# Side-chain requirements of a nanobody against a nuclear transport factor 2 family protein

The target was a nuclear transport factor 2 family protein from Actinomycetes, possibly a single domain of it.

Target sequence: MKGASPPTSAASQHLLGNHRVEVSGDRARSLTYARVHHQGAGPFAGRSYECLGEYDDHWARTPAGWLLTSRVFAMTMSIGDVGVLQPG

Starting nanobody, numbered sequentially along the chain: QVQLVESGGGSVQAGGSLRLSCAASGKTSSIFTMGWFRQAPGKEREGVAALNSFIGTTYYADSVKGRFTVSLDNAKNTVYLQMNSLKPEDTALYYCAAGGFPFSPRLYEYEVAYWGQGTQVTVSA

Backbone model:
């Protein structure tokens, strides 16, 4: 699904790491650290927001390859002003 | 661990209104969006409405836009679905759902971390 395009954000970056993958037959689980940075723009210049957490993903094997069947993001830390993400 | 408790289902005549409630309890570090799915007999479960309380955005399925309103009471950690102008086609088992991602207003079924047990809504002609 296409997401909304926030006009108050200049840039964002997703940094992923510390992957752990376990495969059991036709199923798999992966855990991945994520650090997501959003930088404000325009009236929000000089403000930023960071969200740190972990994706807990489950996968199933299909004829076309592995399909993501479940994704849960658990936030562990946040820094800065969440207002950078607000519309308007 | 999170528990979702729905209430407010029932029977009404077409054109009527109902309000569903879903109270969340427990640790919520993986909940950014709360919303509602529904499943009518013989159909796939579909997303109805969702509210991302983290960034304050909402999503509605085309079939319910203008008739349904999702809202949040932060103090009670409770999401509501106000259903107006109900039609027989709205008859379904309604599920509260929670999960998602901080920056996304919509809650896809695969992103749901916690489900409620469901509450029946029946709209008679």
């Amino acid at each position: 699904m296409k997401g909304a395009s926030p006009p108050t954000s200049a840039a964002s970056q997703h940094l992923l790491g510390n992957h752990r993958v376990e495969v059991s037959g036709d199923r798999a689980r992966s855990l991945t650290y994520a650090r997501v940075h959003h930088q404000g723009a325009g009236p929000f210049a000089g403000r930023s927001y960071e969200c740190l957490g972990e994706y807990d993903d489950h996968w199933a094997r299909t004829p076309a390859g592995w399909l993501l069947t479940s994704r849960v993001f658990a936030m562990t830390m946040s820094i800065g002003d969440v207002g950078v993400l607000q519309p308007g | 661990q999170v528990q979702l408790v729905e209430s407010g289902g029932g029977s009404v005549q077409a054109g009527g209104s109902l309000r569903l409630s879903c109270a969340a309890s427990g640790k919520t570090s993986s909940i950014f969006t709360m919303g509602w799915f529904r499943q009518a007999p013989g159909k796939e479960r579909e997303g109805v409405a969702a509210l991302n309380s983290f960034i304050g955005t909402t999503y509605y399925a085309d079939s319910v836009k203008g008739r349904f309103t999702v809202s949040l009471d932060n103090a009670k950690n409770t999401v509501y679905l106000q259903m107006n102008s109900l039609k027989p086609e709205d008859t379904a088992l309604y599920y509260c759902a929670a999960g998602g991602f901080p920056f996304s207003p919509r809650l896809y079924e695969y992103e749901v971390a916690y489900w409620g047990q469901g509450t029946q809504v029946t709209v008679s002609a």

All structures were computed rather than measured, so every effect on binding should be read as a prediction.

## CDR1 and CDR3 along the target's strands

In the first trial, S29N/S30R/T33V was engineered into CDR1, and the target was predicted to find the nanobody a far tighter partner. Binder S29 had formed a backbone hydrogen bond with M75, on a strand of the target. N29 kept it, added a hydrogen bond from its amide side chain to the M75 backbone, and packed against target A74 and M75. Binder S30 had only grazed this strand, whereas the longer R30 lay against target V72 and A74. Position 33 made no lasting contact in either form. A closer fit along the strand plausibly explained the gain, although no single substitution could be credited. The variant became the incumbent, the design on which subsequent trials were built.

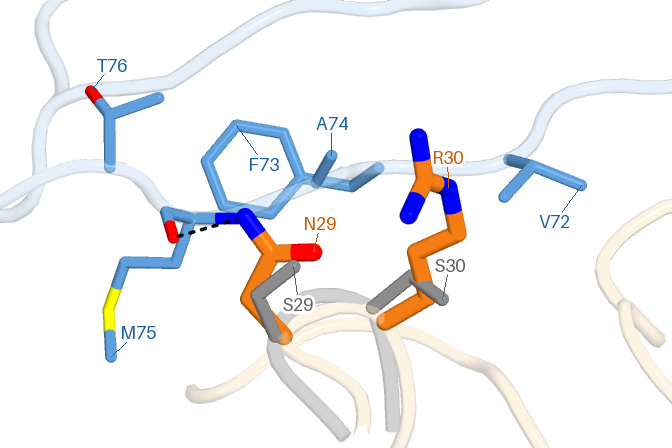
Binder S29N and S30R beside target V72 to T76, with old side chains in gray, new ones in orange and target residues in blue. These views use one predicted model apiece and draw its polar contacts as dashes; a bond that most other predictions lack is treated as absent in the text.

With Y110N in place in CDR3, the target was predicted to be engaged about as well as by the incumbent. The tyrosine had rested on target L68 and R71. Asparagine lost that packing but retained the backbone hydrogen bond to R71, while contacts shifted around binder residues 101 to 103. The ring therefore appeared dispensable in this setting, but the incumbent was retained.

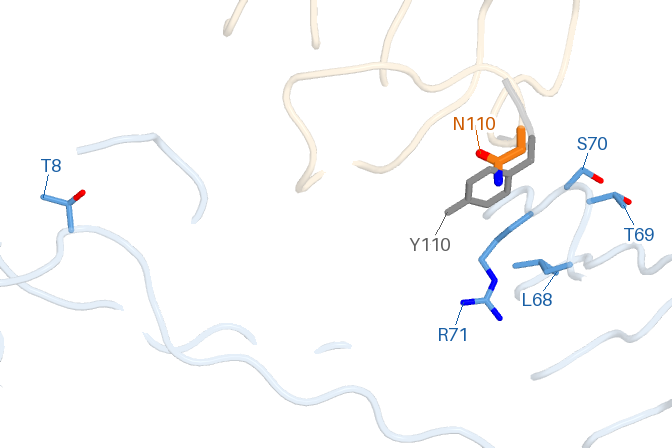
Binder Y110N near target L68, T69, S70 and R71.

Once G100F/F101Y/F103W was introduced, the nanobody was expected to bind far more loosely. No reliable complex emerged, and the variant was discarded. In the incumbent, G100 lay just against target F73, F101 packed on target V36, Y55 and F73, and F103 sat among target V36, H38, Y49, C51 and L85. Enlarging all three may have overfilled this largely hydrophobic surface.

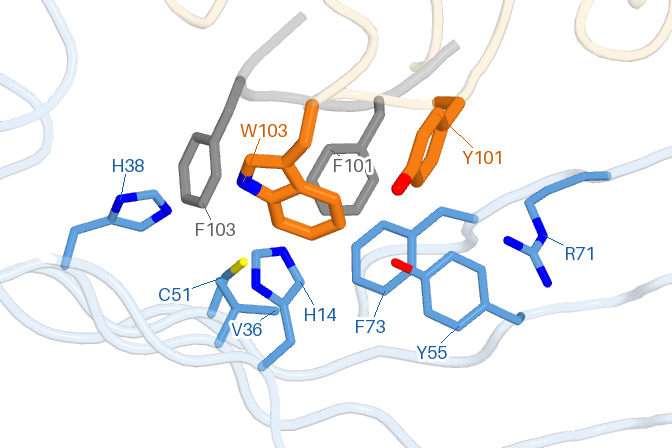
Binder F103W and F101Y among target H14, V36, H38, C51, Y55, R71 and F73.

Relative to the incumbent, F103Y probably bound about the same. The new hydroxyl formed hydrogen bonds with target H14 and Y55, and the ring still met V36, H38 and L85. It no longer packed on target Y49 or C51, however, and binder F54 lost contact with target Y49 and L85. The polar gains seemed to offset the lost packing, and the substitution was not kept.

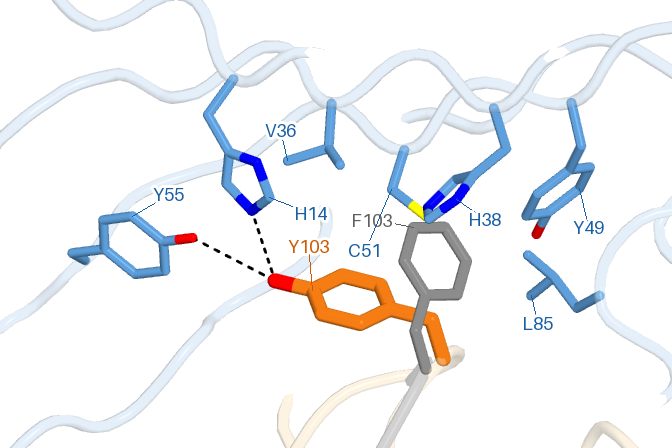
Binder F103Y among target H14, V36, H38, Y49, C51, Y55 and L85.

Due to R30Q/F32I/T57S/F101L, the modelled interaction was severely undermined. The variant could not be placed with confidence and was dropped. It altered the arginine lying on target V72 and A74, and removed the rings of both F32, which had covered target F73 and M75, and F101. Binder T57 had no stable contact to lose. Smaller aliphatic groups may have covered target F73 poorly, though the individual effects were not separable.

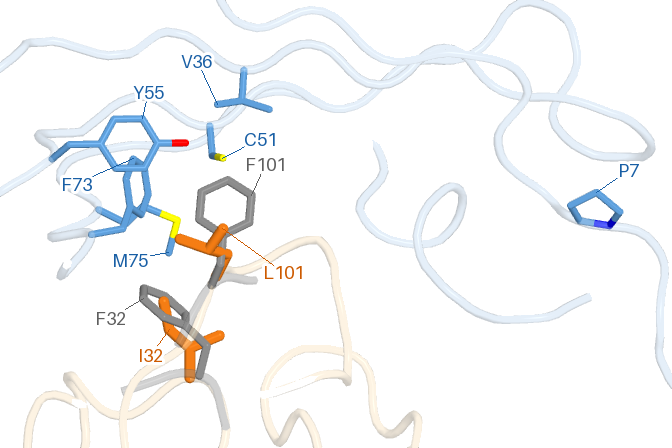
Binder F101L and F32I near target V36, C51, Y55, F73 and M75.

## CDR2 at the target's helix, and the neighbouring loops

When F54I was introduced into CDR2, the predicted verdict for binding was improvement. The phenylalanine had packed against target Y49 and M75 and the helical residues V82 and L85, whereas isoleucine merely brushed V82 and Q86. The contacts did not explain the gain, although a smaller side chain may have let the surrounding loops settle more easily. F54I was carried into the incumbent.

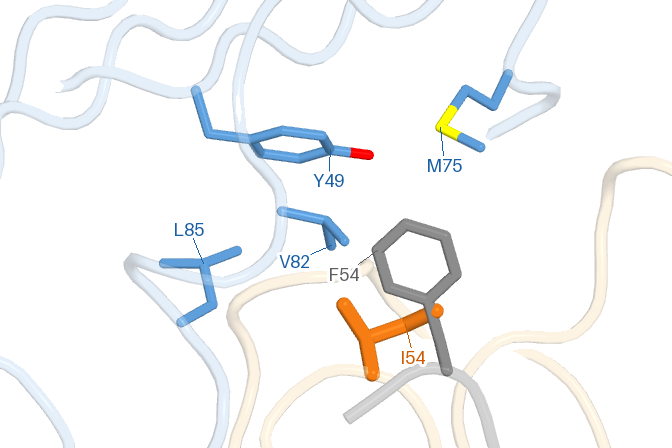
Binder F54I beside target Y49, M75, V82 and L85.

With F103Y/Y110Q/E111D engineered into CDR3, the target was expected to find the nanobody a much looser partner. No dependable binding mode was found, and the incumbent stood. Binder F103 had packed on target V36, H38, C51 and L85, Y110 on L68 and R71, and E111 had scarcely reached R71. Since F103Y and an amide at 110 had each been tolerated earlier, the loss may have come from their combination, from E111D, or from the new I54 background.

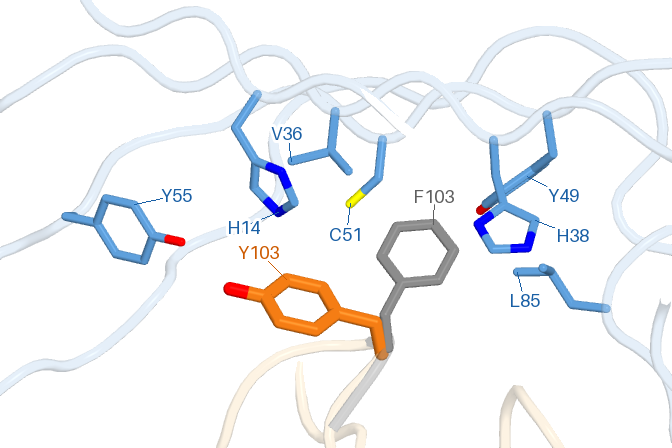
Binder F103Y, laid onto the earlier design's pose, near target H14, V36, H38, C51 and L85.

With I55F in place, the target was predicted to be engaged less well than by the incumbent. Both the old and the new CDR2 side chain packed on target L85, so the larger ring gained no new partner. The contacts offered no clear reason for the decline, and I55 was retained.

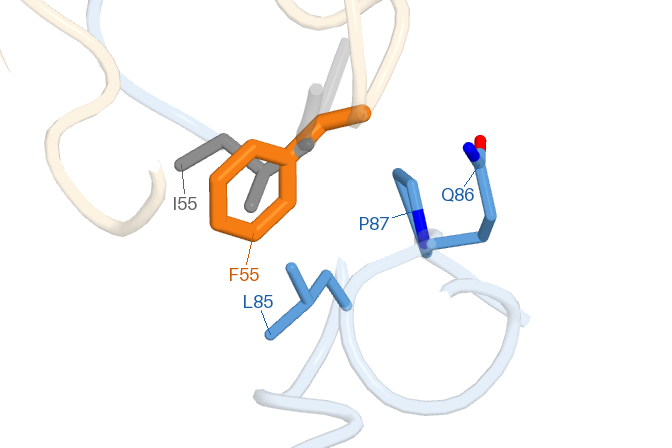
Binder I55F beside target L85, Q86 and P87.

Once G100D was made in CDR3, the nanobody was expected to bind far more loosely. The model gave no trustworthy complex, and the substitution was rejected. The glycine had only skimmed target F73, yet changing it alone was enough to cause the loss. There may have been no room for a side chain, or the loop may have needed a backbone conformation that glycine adopts most readily.

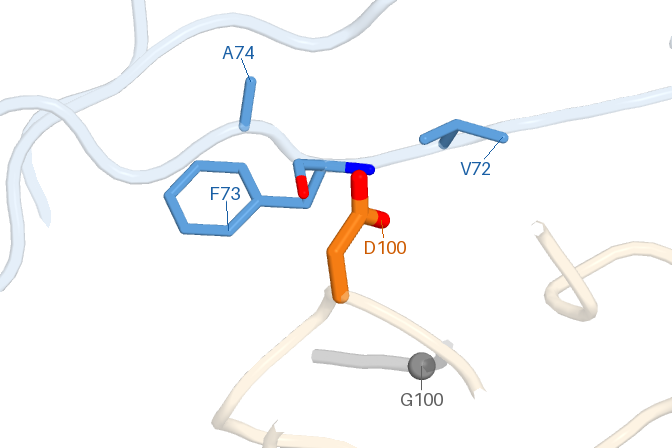
Binder G100D, laid onto the earlier design's pose, beside target V72, F73 and A74.

Relative to the incumbent, N29L/I55F/P102V/Y110F probably bound far worse. It yielded no convincing placement and was set aside. Leucine could not supply the side-chain hydrogen bond of N29 to target M75, and valine replaced a proline that had packed on target C51 and F73 and presumably stiffened CDR3. I55F had already been unfavorable alone, while Y110F removed only a hydroxyl. Any of these could have contributed.

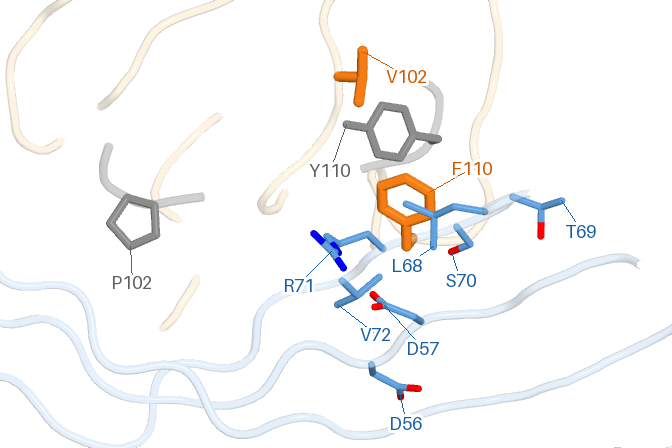
Binder Y110F and P102V, laid onto the earlier design's pose, with target L68 to V72 among the residues drawn.

Due to I55F/T57G/F103M/Y108R, the modelled interaction was reinforced. Binder M103 kept the contacts of the phenylalanine with target V36, H38, C51 and L85 and also reached Y49 and E50, as a flexible hydrophobic chain might in an irregular pocket. Binder F55 packed on target L85 and now formed a hydrogen bond through its backbone to Q86. Binder I54 also settled on target V82, and F101 on C51. Positions 57 and 108 made no persistent contact before or after. Because I55F alone had been unfavorable, its companions evidently either changed its effect or outweighed it. All four substitutions entered the incumbent.

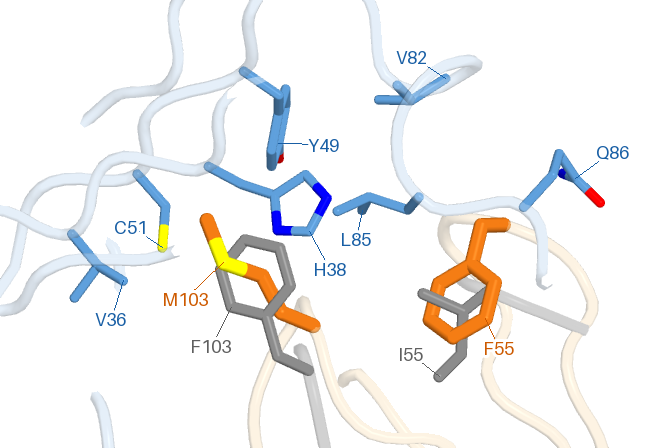
Binder F103M and I55F near target V36, H38, Y49, C51, V82, L85 and Q86.

## The nonpolar centre of the interface and its margins

When I54V/F101V/M103L/Y110Q was introduced, the predicted verdict was severe impairment. The nanobody shifted on the target. Binder V101 met target Y55 and R71 but had lost V36, C51 and F73, while L103 kept only V36 of the methionine's partners and moved toward S12 and H14. Binder V54 slipped off target V82, and Q110 packed on T69 instead of L68 and R71, though its backbone bond to R71 survived. The hydrogen bond from binder F55 to target Q86 also disappeared. Hydrophobic character alone thus seemed insufficient without the appropriate reach and shape, and the variant was not kept.

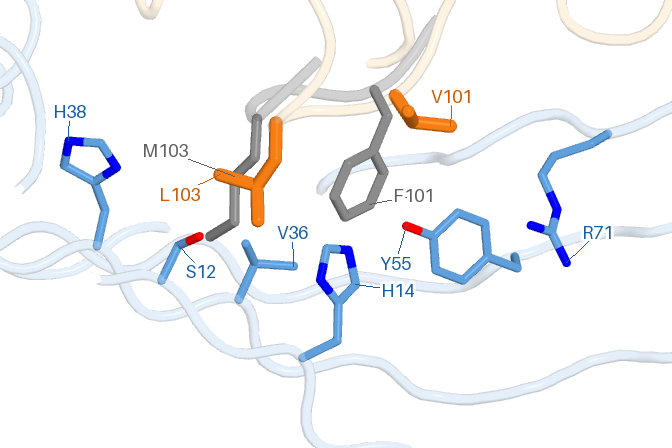
Binder M103L and F101V, with the old binder laid onto the new pose, near target S12, H14, V36, H38, Y55 and R71.

With F32I/G100D/P102T engineered in, the target was predicted to find the nanobody a far looser partner. No reliable pose was obtained, and the incumbent remained. Binder F32 and P102 had both packed on target F73 and M75, with P102 also reaching C51. G100D had been strongly unfavorable alone in an earlier background, so little could be inferred about the other two substitutions.

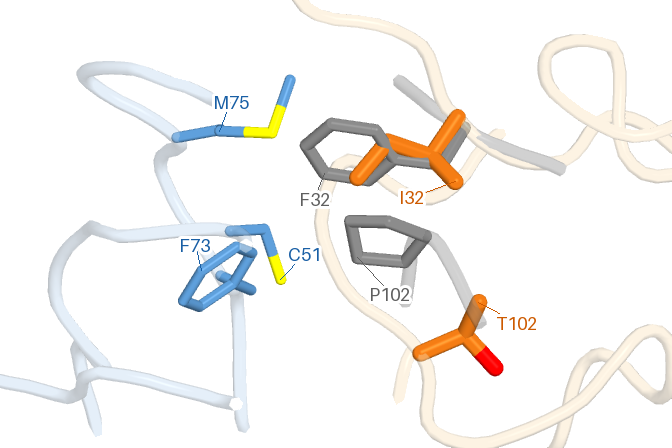
Binder P102T and F32I, laid onto the earlier design's pose, beside target C51, F73 and M75.

With F32D/P102F/M103I/Y110H in place, the target was expected to be engaged far less well than by the incumbent. The binding mode was left uncertain, and the variant was discarded. Aspartate put a charge where F32 had met nonpolar target F73 and M75, phenylalanine replaced the compact proline beside target C51, and branched isoleucine lacked the reach of methionine. Histidine also changed the ring facing target L68 and R71. Several mismatches were plausible, but none was isolated.

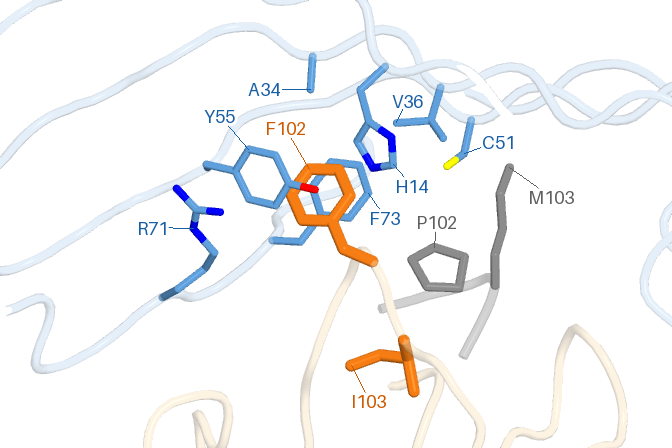
Binder M103I and P102F, laid onto the earlier design's pose, near target H14, V36, C51, Y55 and F73.

Once F32W/F55M/F101W was introduced, the nanobody was predicted to bind much more loosely. Binder W32 formed a hydrogen bond to the backbone of target F73 and still met M75, but no longer packed on F73. Binder W101 kept target V36, Y55 and F73 and exchanged C51 for H14. Binder M55 stayed on target L85 without the bond to Q86, and I54 lost V82. The larger rings may have disturbed the fit despite their new contacts, and the incumbent was unchanged.

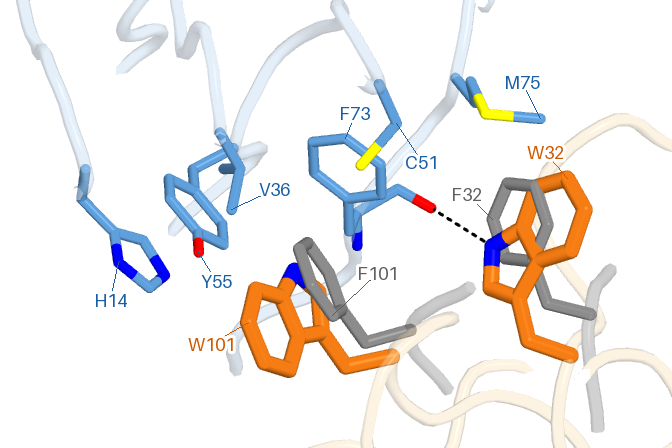
Binder F101W and F32W among target H14, V36, C51, Y55, F73 and M75.

Relative to the incumbent, I54F/F55H/Y110K/A113L probably bound far worse. It produced no credible complex and was dropped. The variant reversed the favorable F54I substitution and set a more polar ring against target L85. It also placed a positive charge near target R71 and enlarged the alanine that had rested on target V72. Repulsion or crowding could have contributed, but their shares were unknown.

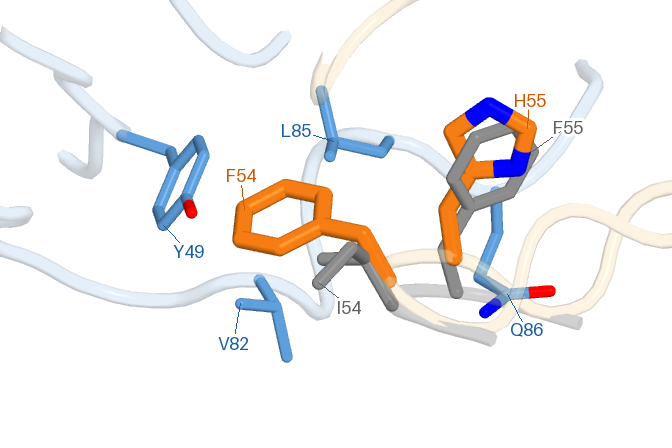
Binder F55H and I54F, laid onto the earlier design's pose, beside target Y49, V82, L85 and Q86.

Due to G100Y, the modelled interaction was greatly undermined. No well-defined pose remained, and the glycine was kept. An aromatic ring might have seemed a natural partner for the adjacent target F73, yet it fared as poorly as aspartate had. The shared outcome pointed to limited space or backbone geometry, rather than charge alone.

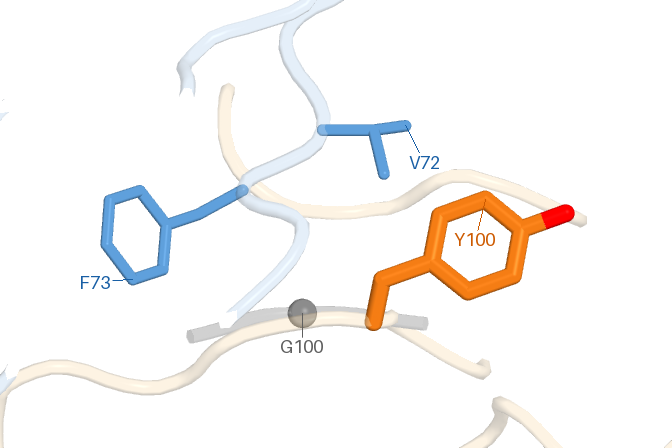
Binder G100Y beside target V72 and F73.

When N29F was introduced into CDR1, the predicted verdict was impairment. Phenylalanine preserved the backbone hydrogen bond with target M75 and the packing on A74, but lost the side-chain hydrogen bond and the packing on M75. This single substitution suggested that the amide was useful against the exposed backbone of the strand, and N29 was retained.

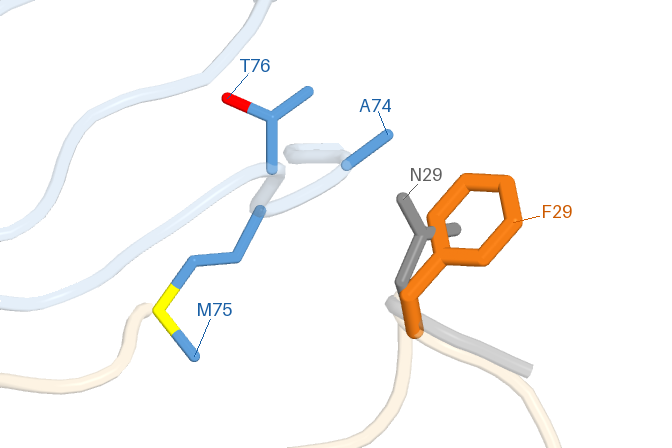
Binder N29F beside target A74, M75 and T76.

With F32L/F55L/F101R/Y110F engineered in, the target was expected to find the nanobody a far looser partner. The variant could not be positioned reliably and was rejected. Leucines replaced the rings lying on target F73, M75 and L85, and Y110F removed the hydroxyl near target L68 and R71. Arginine brought a charge to the largely nonpolar patch of target V36, C51, Y55 and F73. Burying that charge would probably have been costly, although the trial did not isolate it.

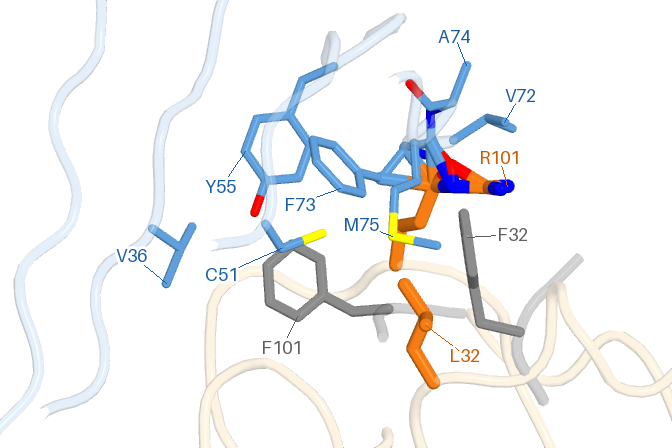
Binder F101R and F32L near target V36, C51, Y55, F73 and M75.

## The resulting interface

The best design overall carried S29N/S30R/T33V/F54I/I55F/T57G/F103M/Y108R. It was predicted to bind far better than the starting nanobody, and its interface was modelled with moderate confidence.

Final sequence: QVQLVESGGGSVQAGGSLRLSCAASGKTNRIFVMGWFRQAPGKEREGVAALNSIFGGTYYADSVKGRFTVSLDNAKNTVYLQMNSLKPEDTALYYCAAGGFPMSPRLREYEVAYWGQGTQVTVSA

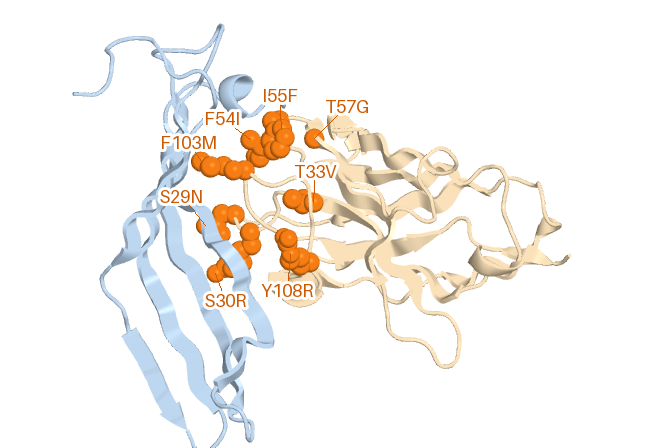
The whole final complex, with the target in pale blue, the binder in pale orange and the side chains that differ from the start as orange spheres.

The predictions favored a binder that paired with the target strand from R71 to M75, through backbone hydrogen bonds at binder positions 110 and 29. Position 29 did best with an amide able to bond to the M75 backbone, accompanied by a long side chain at 30 over target V72 and A74. Position 110 tolerated asparagine in place of tyrosine.

At the centre, the predictions favored F32, F101 and P102 around target F73. Every variant that altered them fared far worse, though always alongside other substitutions. The best design filled the pocket of target V36, H38, Y49, C51 and L85 with a flexible methionine at 103, where phenylalanine and tyrosine had also been accommodated. Against the target's helix, isoleucine was preferred to phenylalanine at 54, while phenylalanine at 55 was acceptable only with accompanying changes.

The clearest thing to avoid was a side chain at binder position 100, where each replacement of glycine was strongly disfavored. Less directly, the predictions argued against charges on the nonpolar centre, and against either enlarging or shrinking its aromatic rings.